# Antibody variants against a Mesorhizobium CHAT domain-containing protein

Target, a CHAT domain-containing protein from Mesorhizobium: MKTVHIIDCHYAKDYYHDKHEGPILQQLLKAFNIHSDYRITLDRKHFREAVVQANKAKCDVLHIAGHGNGDGIASSSGRGSLLWADFVEMFQGSDPAPKILVMSTCCGASSGLGRAFSRSTNRPKLIIGSSDARYFDDYVAAWALLYRRLNCKDIDIEAMQQVLAKICAVVHKSFRYLGWDDERERYVRYPSKRTRFDVVERE

Starting antibody Fv, numbered sequentially along each chain: VH: QVQLQQSGAELARPGASVKLSCKASGYIFTISSYQWLKQRPGQGLEWIGAIFPILDFTKFTQKFKDKATLTADKSSTTAYMQLSSLASEDSAVYYCARELPKNGFAMYWGQGTTLTVSS VL: QAVVTQESALTTSPGETVTLTCRSSTGAVTKGNYANWVQEKPDHLFTGLIGGTSSRTPGVPARFSGSLIGDKAALIITGAQTEDEAIYFCALWYNAQYVFGGGTKLTVL

Here is the predicted structure of the unmutated complex.
Amino acid sequence: MKTVHIIDCHYAKDYYHDKHEGPILQQLLKAFNIHSDYRITLDRKHFREAVVQANKAKCDVLHIAGHGNGDGIASSSGRGSLLWADFVEMFQGSDPAPKILVMSTCCGASSGLGRAFSRSTNRPKLIIGSSDARYFDDYVAAWALLYRRLNCKDIDIEAMQQVLAKICAVVHKSFRYLGWDDERERYVRYPSKRTRFDVVERE
Amino acid sequence: QVQLQQSGAELARPGASVKLSCKASGYIFTISSYQWLKQRPGQGLEWIGAIFPILDFTKFTQKFKDKATLTADKSSTTAYMQLSSLASEDSAVYYCARELPKNGFAMYWGQGTTLTVSS
Amino acid sequence: QAVVTQESALTTSPGETVTLTCRSSTGAVTKGNYANWVQEKPDHLFTGLIGGTSSRTPGVPARFSGSLIGDKAALIITGAQTEDEAIYFCALWYNAQYVFGGGTKLTVL
């Protein structure tokens, strides 16, 4: 069974104003017959603990829901940011990083995060998110499309590219994945300017 | 406190339809799912289906796919079940249960609605 | 289709620990089945006790706990009390549906 660990670090005001990505995602995942674990984190210490537990559980997907920018993840308190280097450092240890990291944060699939993980031997194979700031509703729609089709057992690059093309066409063009390339020893962003998706009707 | 208030008892003729309601309060409506259950006298619980209001996504057992229709109204925070083509075997107590998606999906129950289908 | 099986009846005494089990016809019960335990008291009063295998619903006494034991989900009542006399239903989430067991009548003498 697919397992998704959700770490929710949204501001308290988002919960007050019905911007509850984590709970909504759990509801969708359950409807899709996908098992999930959900944790709210209020500070950097608890966030680190949640990352460590997700690695220890060997989940298929780690899903980070919260605010962010090109440099990192915003704290739940609204004070400061967890910079990408500090975030990546939380994956250090004996447990492997999840194969797939979903960044439901503004600029979560930025080159900054890819560069930070490139300096580590413990890294996800795929990082999925947006390259810019997106509205809450855009993230919810994107993840419904993603998880409806996601196959974590055998990561099929062609199938993942097709799913991403649908997200880009239906939700917003800024959605990306960063895929680790062993030969180049870096993440390669998809889609790129030189790569085109053909959106075709499925057979 | 999570509270569910179900509509009152119903008396219906065979072949008619009835719409049962389940009003939720105390928590945000869209982060829950709403399960519907049937209990006939002297028998256990039978799961009918669920609605996930965020996307109006529904699931049913095979037995109830053509019998029941589930809807939700976000503005009134009310879940509905319509039963069609009523027959005597539809006489039962019907429960809604609200499932919150935290710490293993806690389930909170309504008081039940008794439906009697009389010939 | 999955069939969920529970003991039809169990008898215990005040202060004893009793374990109710919940078995699936499709195989071992896992955390992905989100085992739910529900108590029915007279006049059709239903109270959710445990969700997601082991998570106690707020307000439920600490003597109630849930776990996986072997291939089954289990409800454990540590130090049973006379007011725990009730019917206990298990529900398992399977193929995007809940499947309810037949219920266990617990008698506390």
């Amino acid at each position: 069974m697919k397992t998704v660990h959700i770490i929710d670090c949204h501001y308290a005001k988002d919960y007050y104003h019905d911007k509850h990505e984590g709970p909504i995602l759990q509801q969708l995942l359950k409807a899709f017959n996908i098992h999930s674990d959900y944790r709210i984190t209020l500070d950097r210490k608890h966030f680190r603990e949640a990352v460590v537990q997700a690695n220890k559980a060997k989940c298929d997907v780690l899903h980070i829901a919260g605010h962010g920018n090109g440099d990192g993840i915003a704290s739940s308190s609204g004070r400061g940011s967890l910079l990408w280097a500090d975030f990546v450092e939380m994956f250090q240890g004996s447990d492997p990083a999840p194969k797939i990291l979903v960044m439901s944060t503004c600029c979560g699939a930025s080159s900054g995060l890819g560069r930070a993980f490139s300096r580590s031997t413990n890294r996800p194979k795929l990082i999925i998110g947006s390259s810019d700031a997106r509205y809450f509703d855009d993230y919810v729609a994107a993840w419904a499309l993603l998880y409806r089709r996601l196959n974590c057992k055998d990561i099929d690059i062609e199938a993942m590219q097709q799913v991403l093309a649908k997200i880009c066409a239906v939700v917003h063009k800024s959605f990306r994945y960063l895929g680790w390339d062993d030969e180049r020893e870096r993440y390669v962003r998809y889609p790129s300017k030189r790569t085109r998706f053909d959106v075709v009707e499925r057979e | 406190q999570v509270q569910l208030q179900q509509s009152g008892a119903e008396l219906a003729r065979p072949g008619a339809s009835v719409k049962l309601s389940c009003k939720a309060s105390g928590y945000i409506f869209t982060i829950s799912s709403y399960q519907w259950l049937k209990q006939r006298p002297g028998q256990g619980l039978e799961w009918i289906g669920a609605i996930f209001p965020i996307l109006d996504f529904t699931k049913f057992t095979q037995k109830f796919k053509d019998k029941a229709t589930l809807t939700a109204d976000k503005s009134s925070t009310t879940a509905y079940m319509q039963l069609s083509s009523l027959a005597s075997e539809d006489s039962a107590v019907y429960y809604c249960a609200r499932e919150l998606p935290k710490n293993g999906f806690a389930m909170y129950w309504g008081q039940g609605t008794t439906l009697t289908v009389s010939s | 289709q999955a069939v969920v099986t529970q003991e039809s009846a169990l008898t215990t005494s005040p202060g004893e620990t009793v374990t109710l089990t919940c078995r699936s016809s499709t195989g071992a019960v896992t955390k992905g089945n989100y085992a739910n335990w529900v108590q029915e008291k007279p006049d059709h009063l239903f109270t959710g006790l445990i969700g997601g295998t082991s998570s106690r619903t707020p307000g439920v006494p600490a003597r109630f706990s849930g776990s996986l034991i072997g291939d089954k989900a289990a409800l454990i009542i540590t130090g049973a009390q006379t007011e725990d006399e009730a019917i206990y239903f298990c529900a398992l989430w399977y193929n995007a549906q809940y499947v309810f067991g037949g219920g266990t009548k617990l008698t506390v003498l």

All structures and binding effects here were predicted by computation, not measured.

## The loops around target K30 and A31

Heavy F57W + light Y98I was predicted to be very harmful. Heavy F57 had rested against target A31, while light Y98 had packed against target K30 and hydrogen-bonded to it. Isoleucine cannot make that bond, and tryptophan needs more room, but the variant gave no reliable binding pose to distinguish these explanations.

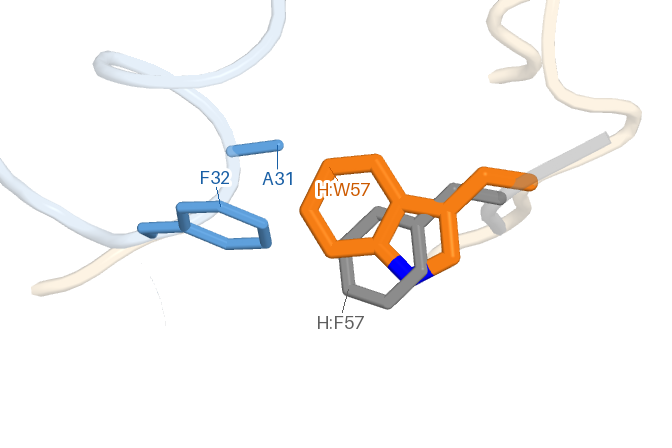
Heavy F57W near target A31 and F32, overlaid on the earlier pose, with the old side chain gray, the new one orange and target residues blue. In every panel, a dashed line is a polar contact in that particular model; the description keeps to bonds found in a majority of the models.

For heavy E99D + F105D, the prediction was also very harmful, with no dependable pose. Heavy E99 had formed a salt bridge with target K30, and heavy F105 had covered target Q26 and K30. Extra negative charge may have been a poor substitute for a ring against the lysine's hydrocarbon stem.

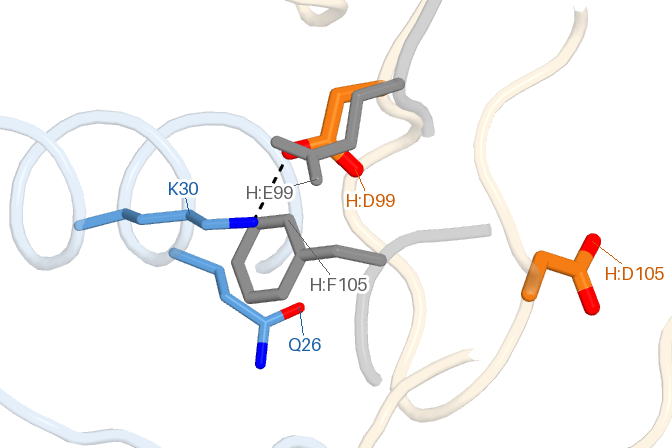
Heavy E99D + F105D beside target Q26 and K30.

Heavy S33Y was predicted to be harmful. The serine had only grazed target Q27, and the variant's pose was uncertain. Tyrosine may have been too bulky here. The starting antibody remained the working design.

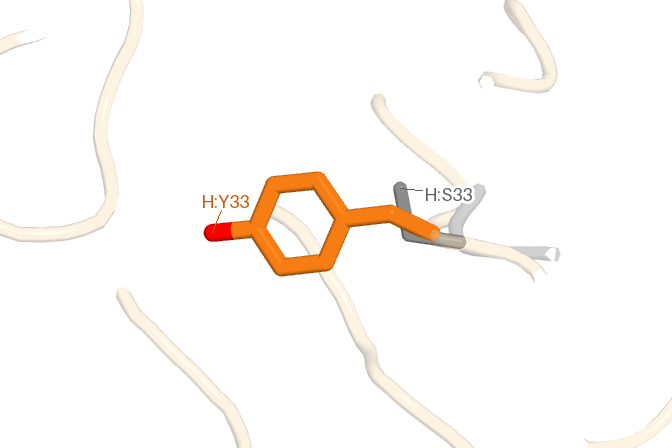
Heavy S33Y overlaid on the earlier pose, with no target residue close enough to draw.

## The loops facing target D18 to I24 and H35

Heavy K102L was predicted to be helpful and entered the working design. The lysine had scarcely reached target Q26, whereas leucine packed against target P23, and heavy I54 gained contact with target L28. The proline's nonpolar ring probably suited leucine better than a charged side chain.

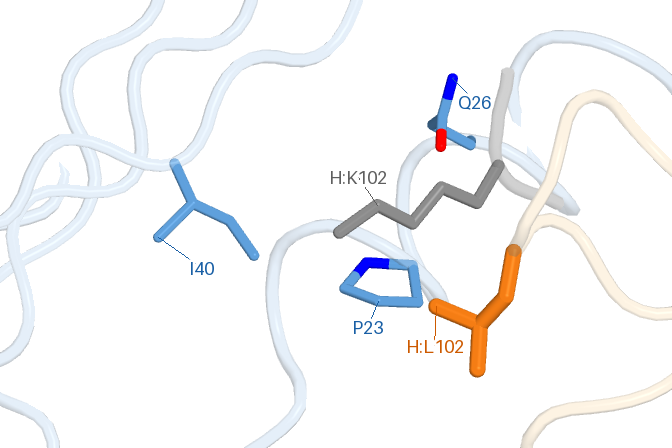
Heavy K102L with target P23, Q26 and I40.

Heavy I28S + heavy Y34F + light K31R + light G32S was predicted to be helpful too, and all four were kept. Heavy S28 added a hydrogen bond to target D18, which isoleucine could only lean against. Light R31 hydrogen-bonded to target H35 and formed a salt bridge with target D37, while light S32 settled against target M1 and H35. Heavy position 34 made no consistent target contact with either residue. The new polar bonds plausibly helped, though no mutation was tested alone.

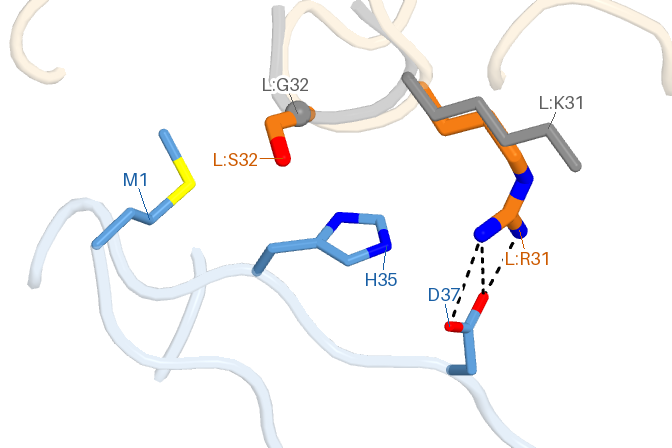
Light G32S + K31R with target M1, H35 and D37.

The prediction for heavy F52Y + L102Y was helpful, making it the working design. Heavy L102 had by then only skimmed target Y15 and P23. Tyrosine lay against target D18, H20, P23 and I24 and hydrogen-bonded to the backbone of D18 and H20, a likely benefit of pairing a broad ring with a hydroxyl. Heavy Y52 retained contact with target A31 and added Q27. The pose shifted, bringing heavy L55 against target F32, A141 and L145 but breaking heavy S28's bond to target D18.

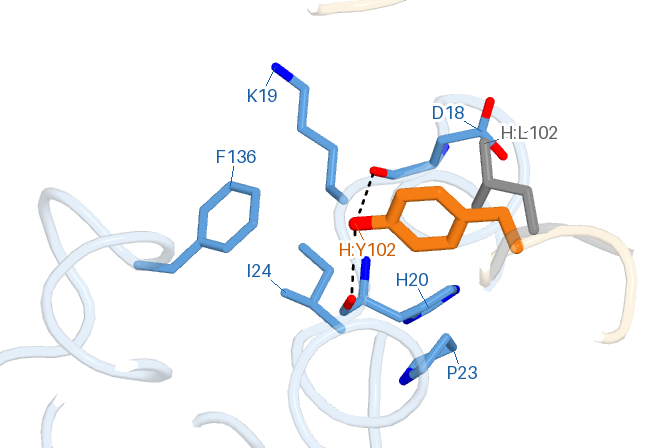
Heavy L102Y near target D18, H20, P23 and I24, with the old binder overlaid on the new pose.

## The aromatic contacts at target K30

Light W93E was predicted to be very harmful, and no trustworthy pose emerged. The tryptophan had packed against target K30 and hydrogen-bonded to its backbone. Although glutamate complements lysine's charge, it offers neither a broad ring nor a hydrogen-bond donor, which probably mattered more here.

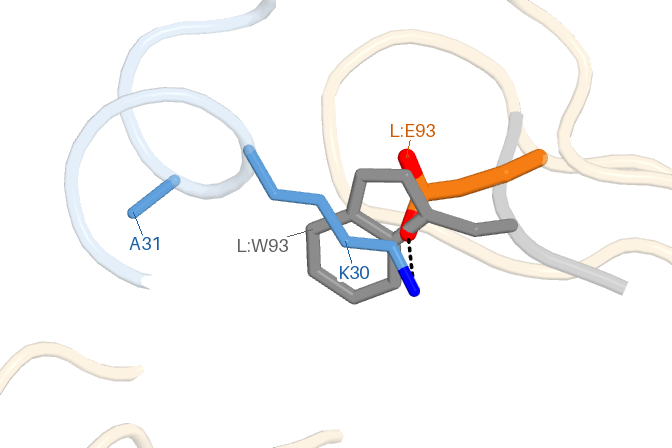
Light W93E beside target K30 and A31.

Heavy I54V + heavy Y102M + heavy F105N + light Y34S came out as very harmful in the prediction. Heavy V54 kept target L28 but lost D137. Heavy M102 retained only target H20, without the backbone bonds, and heavy N105 hardly reached target K30, where phenylalanine had spanned Q26, Q27 and K30. Light S34 traded packing on target K30 for a hydrogen bond, apparently too little to offset the removal of three rings.

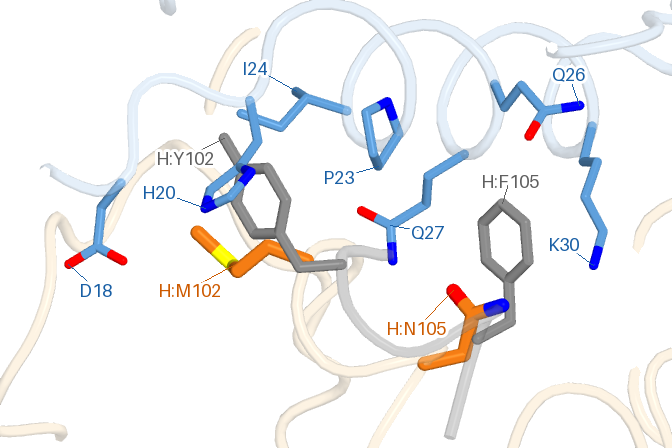
Heavy Y102M + F105N with target D18, H20, P23, I24, Q26, Q27 and K30.

## The heavy loops along the target helices

Heavy S32K + L55F was predicted to be very harmful. Heavy position 32 only brushed target Q27, before and after. Heavy F55 stayed on target L28 but exchanged F32, A141 and L145 for V140 and A144. Heavy I54 and P101 also lost contacts, so the larger side chains may have disturbed their neighbors' fit.

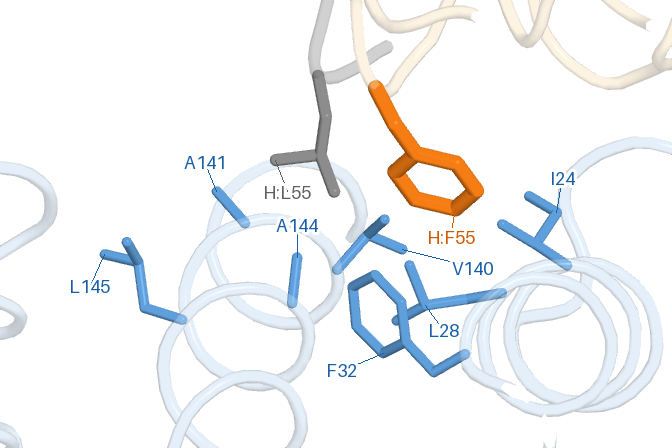
Heavy L55F among target L28, F32, V140, A141, A144 and L145.

On its own, heavy Y102I was predicted to be harmful. Isoleucine made just glancing contact with target P23, giving up the tyrosine's wide footprint and both backbone bonds. Hydrophobicity alone seemed insufficient at this position.

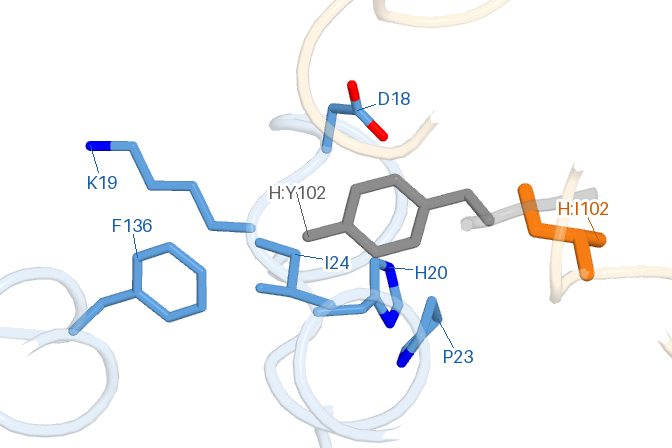
Heavy Y102I near target D18, H20, P23 and I24.

Heavy Y27E + Y102N was likewise predicted to be harmful. At heavy 27, a tyrosine that had lightly touched target D18 became a negative charge close to that aspartate, probably causing repulsion. Heavy N102 packed against target P23 but reproduced neither backbone bond. Heavy L55 lost target F32, A141 and L145, although small gains appeared elsewhere.

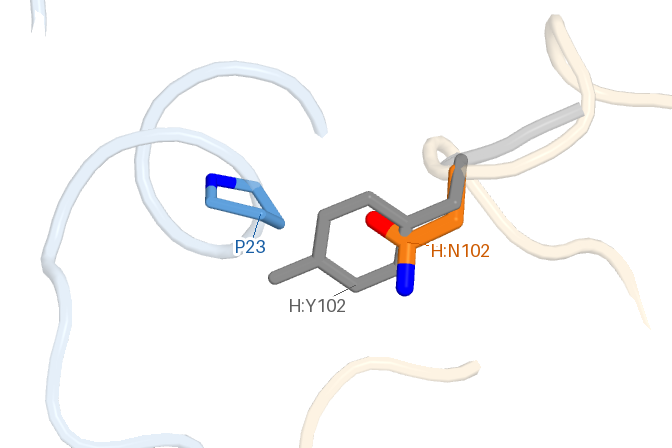
Heavy Y102N beside target P23, with the old binder overlaid on the new pose.

With heavy S32P + L55I + F57W + E99T, the predicted effect was very harmful, and the pose could not be trusted. Heavy L55 and F57 had covered the nonpolar patch around target L28, A31 and F32. Threonine could not preserve heavy E99's salt bridge to target K30, and proline may have strained the loop at heavy 32, near target Q27. Any of the four could have contributed.

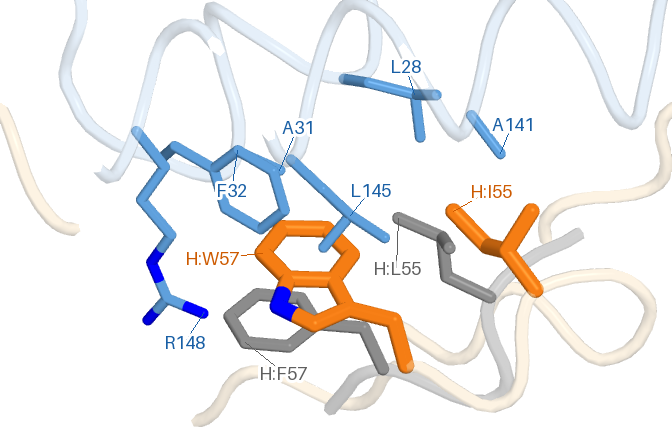
Heavy L55I + F57W near target L28, A31 and F32, overlaid on the earlier pose.

## The two flanks, at target L28 and H35

Heavy L55V + light S32N was predicted to be helpful, and both were carried forward. Light S32 had by then made only faint contact with target H35. Asparagine packed against it and hydrogen-bonded to the backbone of target S36, probably thanks to its longer reach. Heavy V55 kept only target L28, so its contacts did not explain the gain.

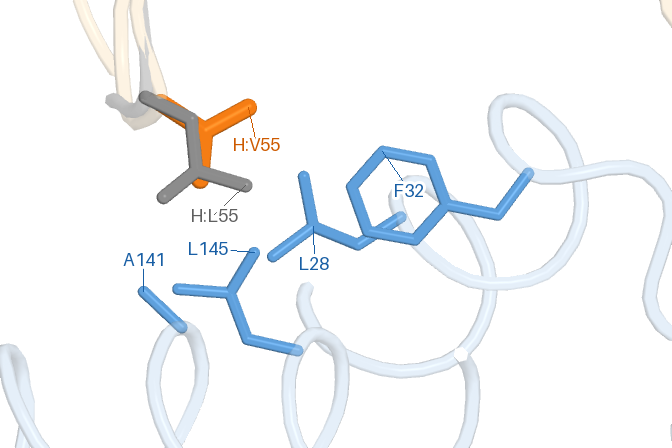
Heavy L55V with target L28, F32, A141 and L145.

Heavy Y27V + Y52K + F57L + Y102A was predicted to be very harmful. Heavy V27 lost the hydrogen bond that tyrosine had come to make with target D18, and heavy L57 lost target A31 and F32. Heavy K52 replaced packing on target Q27 and A31 with a hydrogen bond to Q27, while heavy A102 merely grazed target Q26. The pose moved and light N32 lost its contacts, suggesting that the four rings had together helped seat the antibody.

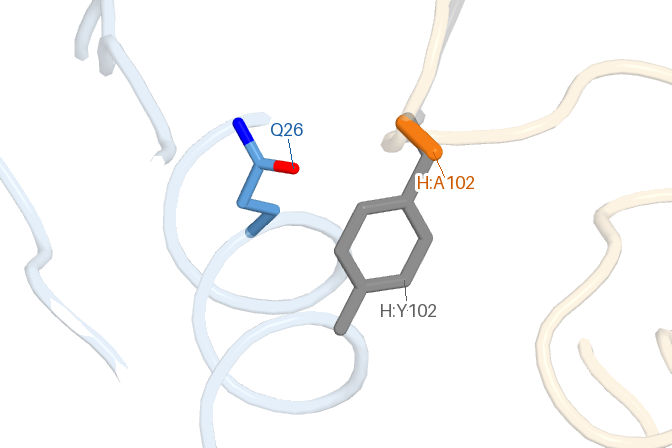
Heavy Y102A near target Q26, with the old binder overlaid on the new pose.

## The third heavy loop

Heavy E99D was predicted to be harmless, leaving the outcome about the same, and was not adopted. The shorter acid still formed the salt bridge with target K30. This pointed to F105D as the likelier problem in the earlier pair, though the background had changed.

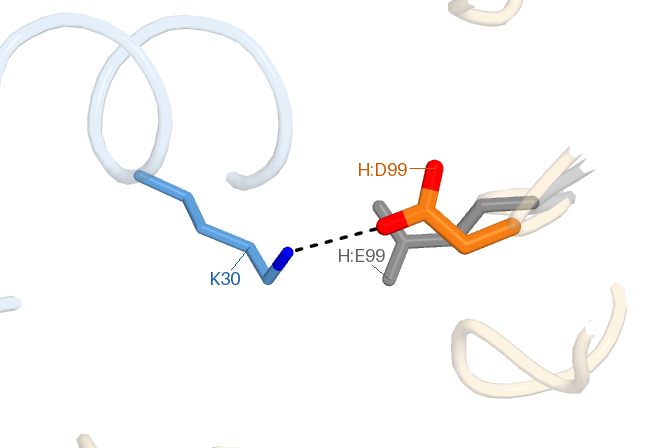
Heavy E99D beside target K30.

The prediction for heavy F105Y was very harmful. The ring stayed against target Q27 and K30 but left Q26. Despite gains at heavy E99 and P101, heavy Y102 lost its packing on target I24 and its bond to H20, and light N32 lost its bond to target S36. The added hydroxyl may not have fitted without displacing other contacts.

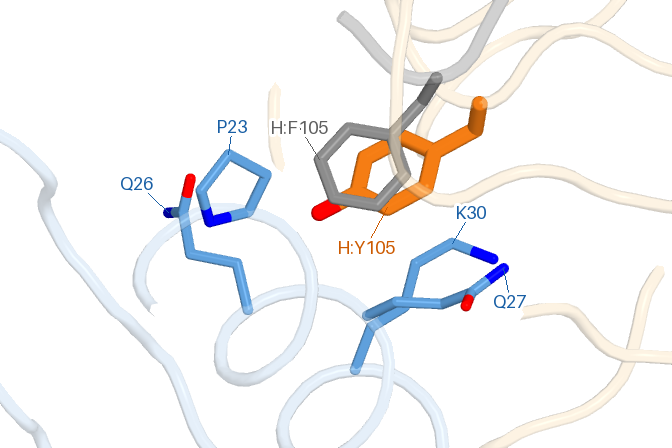
Heavy F105Y with target P23, Q26, Q27 and K30.

Heavy Y102L + light N32T was predicted to be very harmful. Leucine touched only target P23, and threonine kept target H35 without bonding to S36. Both positions thus lost their hydrogen bonds to the target backbone. Leucine had improved on lysine at heavy 102 but seemed a poor replacement for tyrosine.

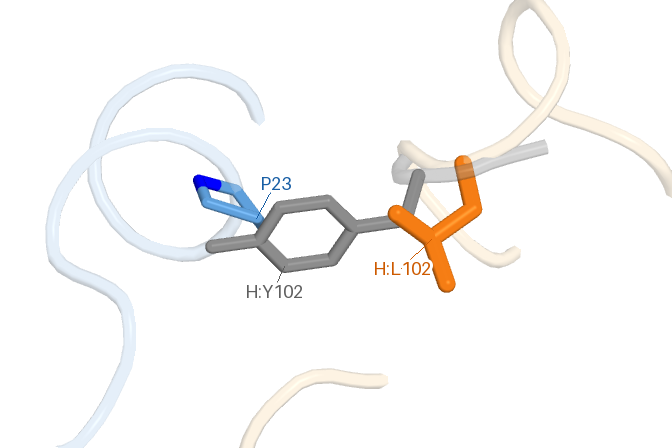
Heavy Y102L beside target P23, with the old binder overlaid on the new pose.

## The whole interface

The best design carried heavy I28S + Y34F + F52Y + L55V + K102Y and light K31R + G32N. It was predicted to bind far better than the start, with a confidently modelled interface.

Its sequence: VH: QVQLQQSGAELARPGASVKLSCKASGYSFTISSFQWLKQRPGQGLEWIGAIYPIVDFTKFTQKFKDKATLTADKSSTTAYMQLSSLASEDSAVYYCARELPYNGFAMYWGQGTTLTVSS VL: QAVVTQESALTTSPGETVTLTCRSSTGAVTRNNYANWVQEKPDHLFTGLIGGTSSRTPGVPARFSGSLIGDKAALIITGAQTEDEAIYFCALWYNAQYVFGGGTKLTVL

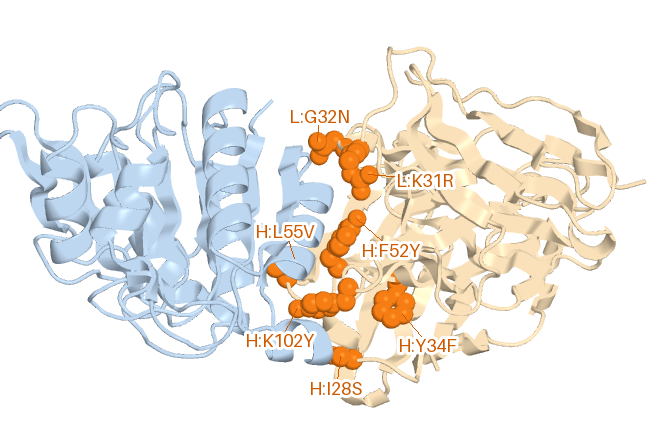
The final complex, with the target pale blue, the binder pale orange and side chains that differ from the start as orange spheres.

The predictions favored surrounding target K30 with an acid at heavy 99, either glutamate or aspartate, and with the aromatic side chains of heavy F105 and light Y34, W93 and Y98. On one flank, they favored tyrosine at heavy 102, covering target P23 and I24 and bonding to the backbone of D18 and H20. On the other, they favored asparagine at light 32, reaching target H35 and the S36 backbone. The nonpolar patch at target L28, A31 and F32 suited rings at heavy 52 and 57 with a compact aliphatic residue at heavy 55, although these preferences came from combined mutations.

Single mutations argued against tyrosine at heavy 33 or 105, glutamate at light 93 and isoleucine in place of heavy Y102. Less directly, the predictions disfavored placing an acid beside target D18 or replacing the interface's rings with smaller side chains.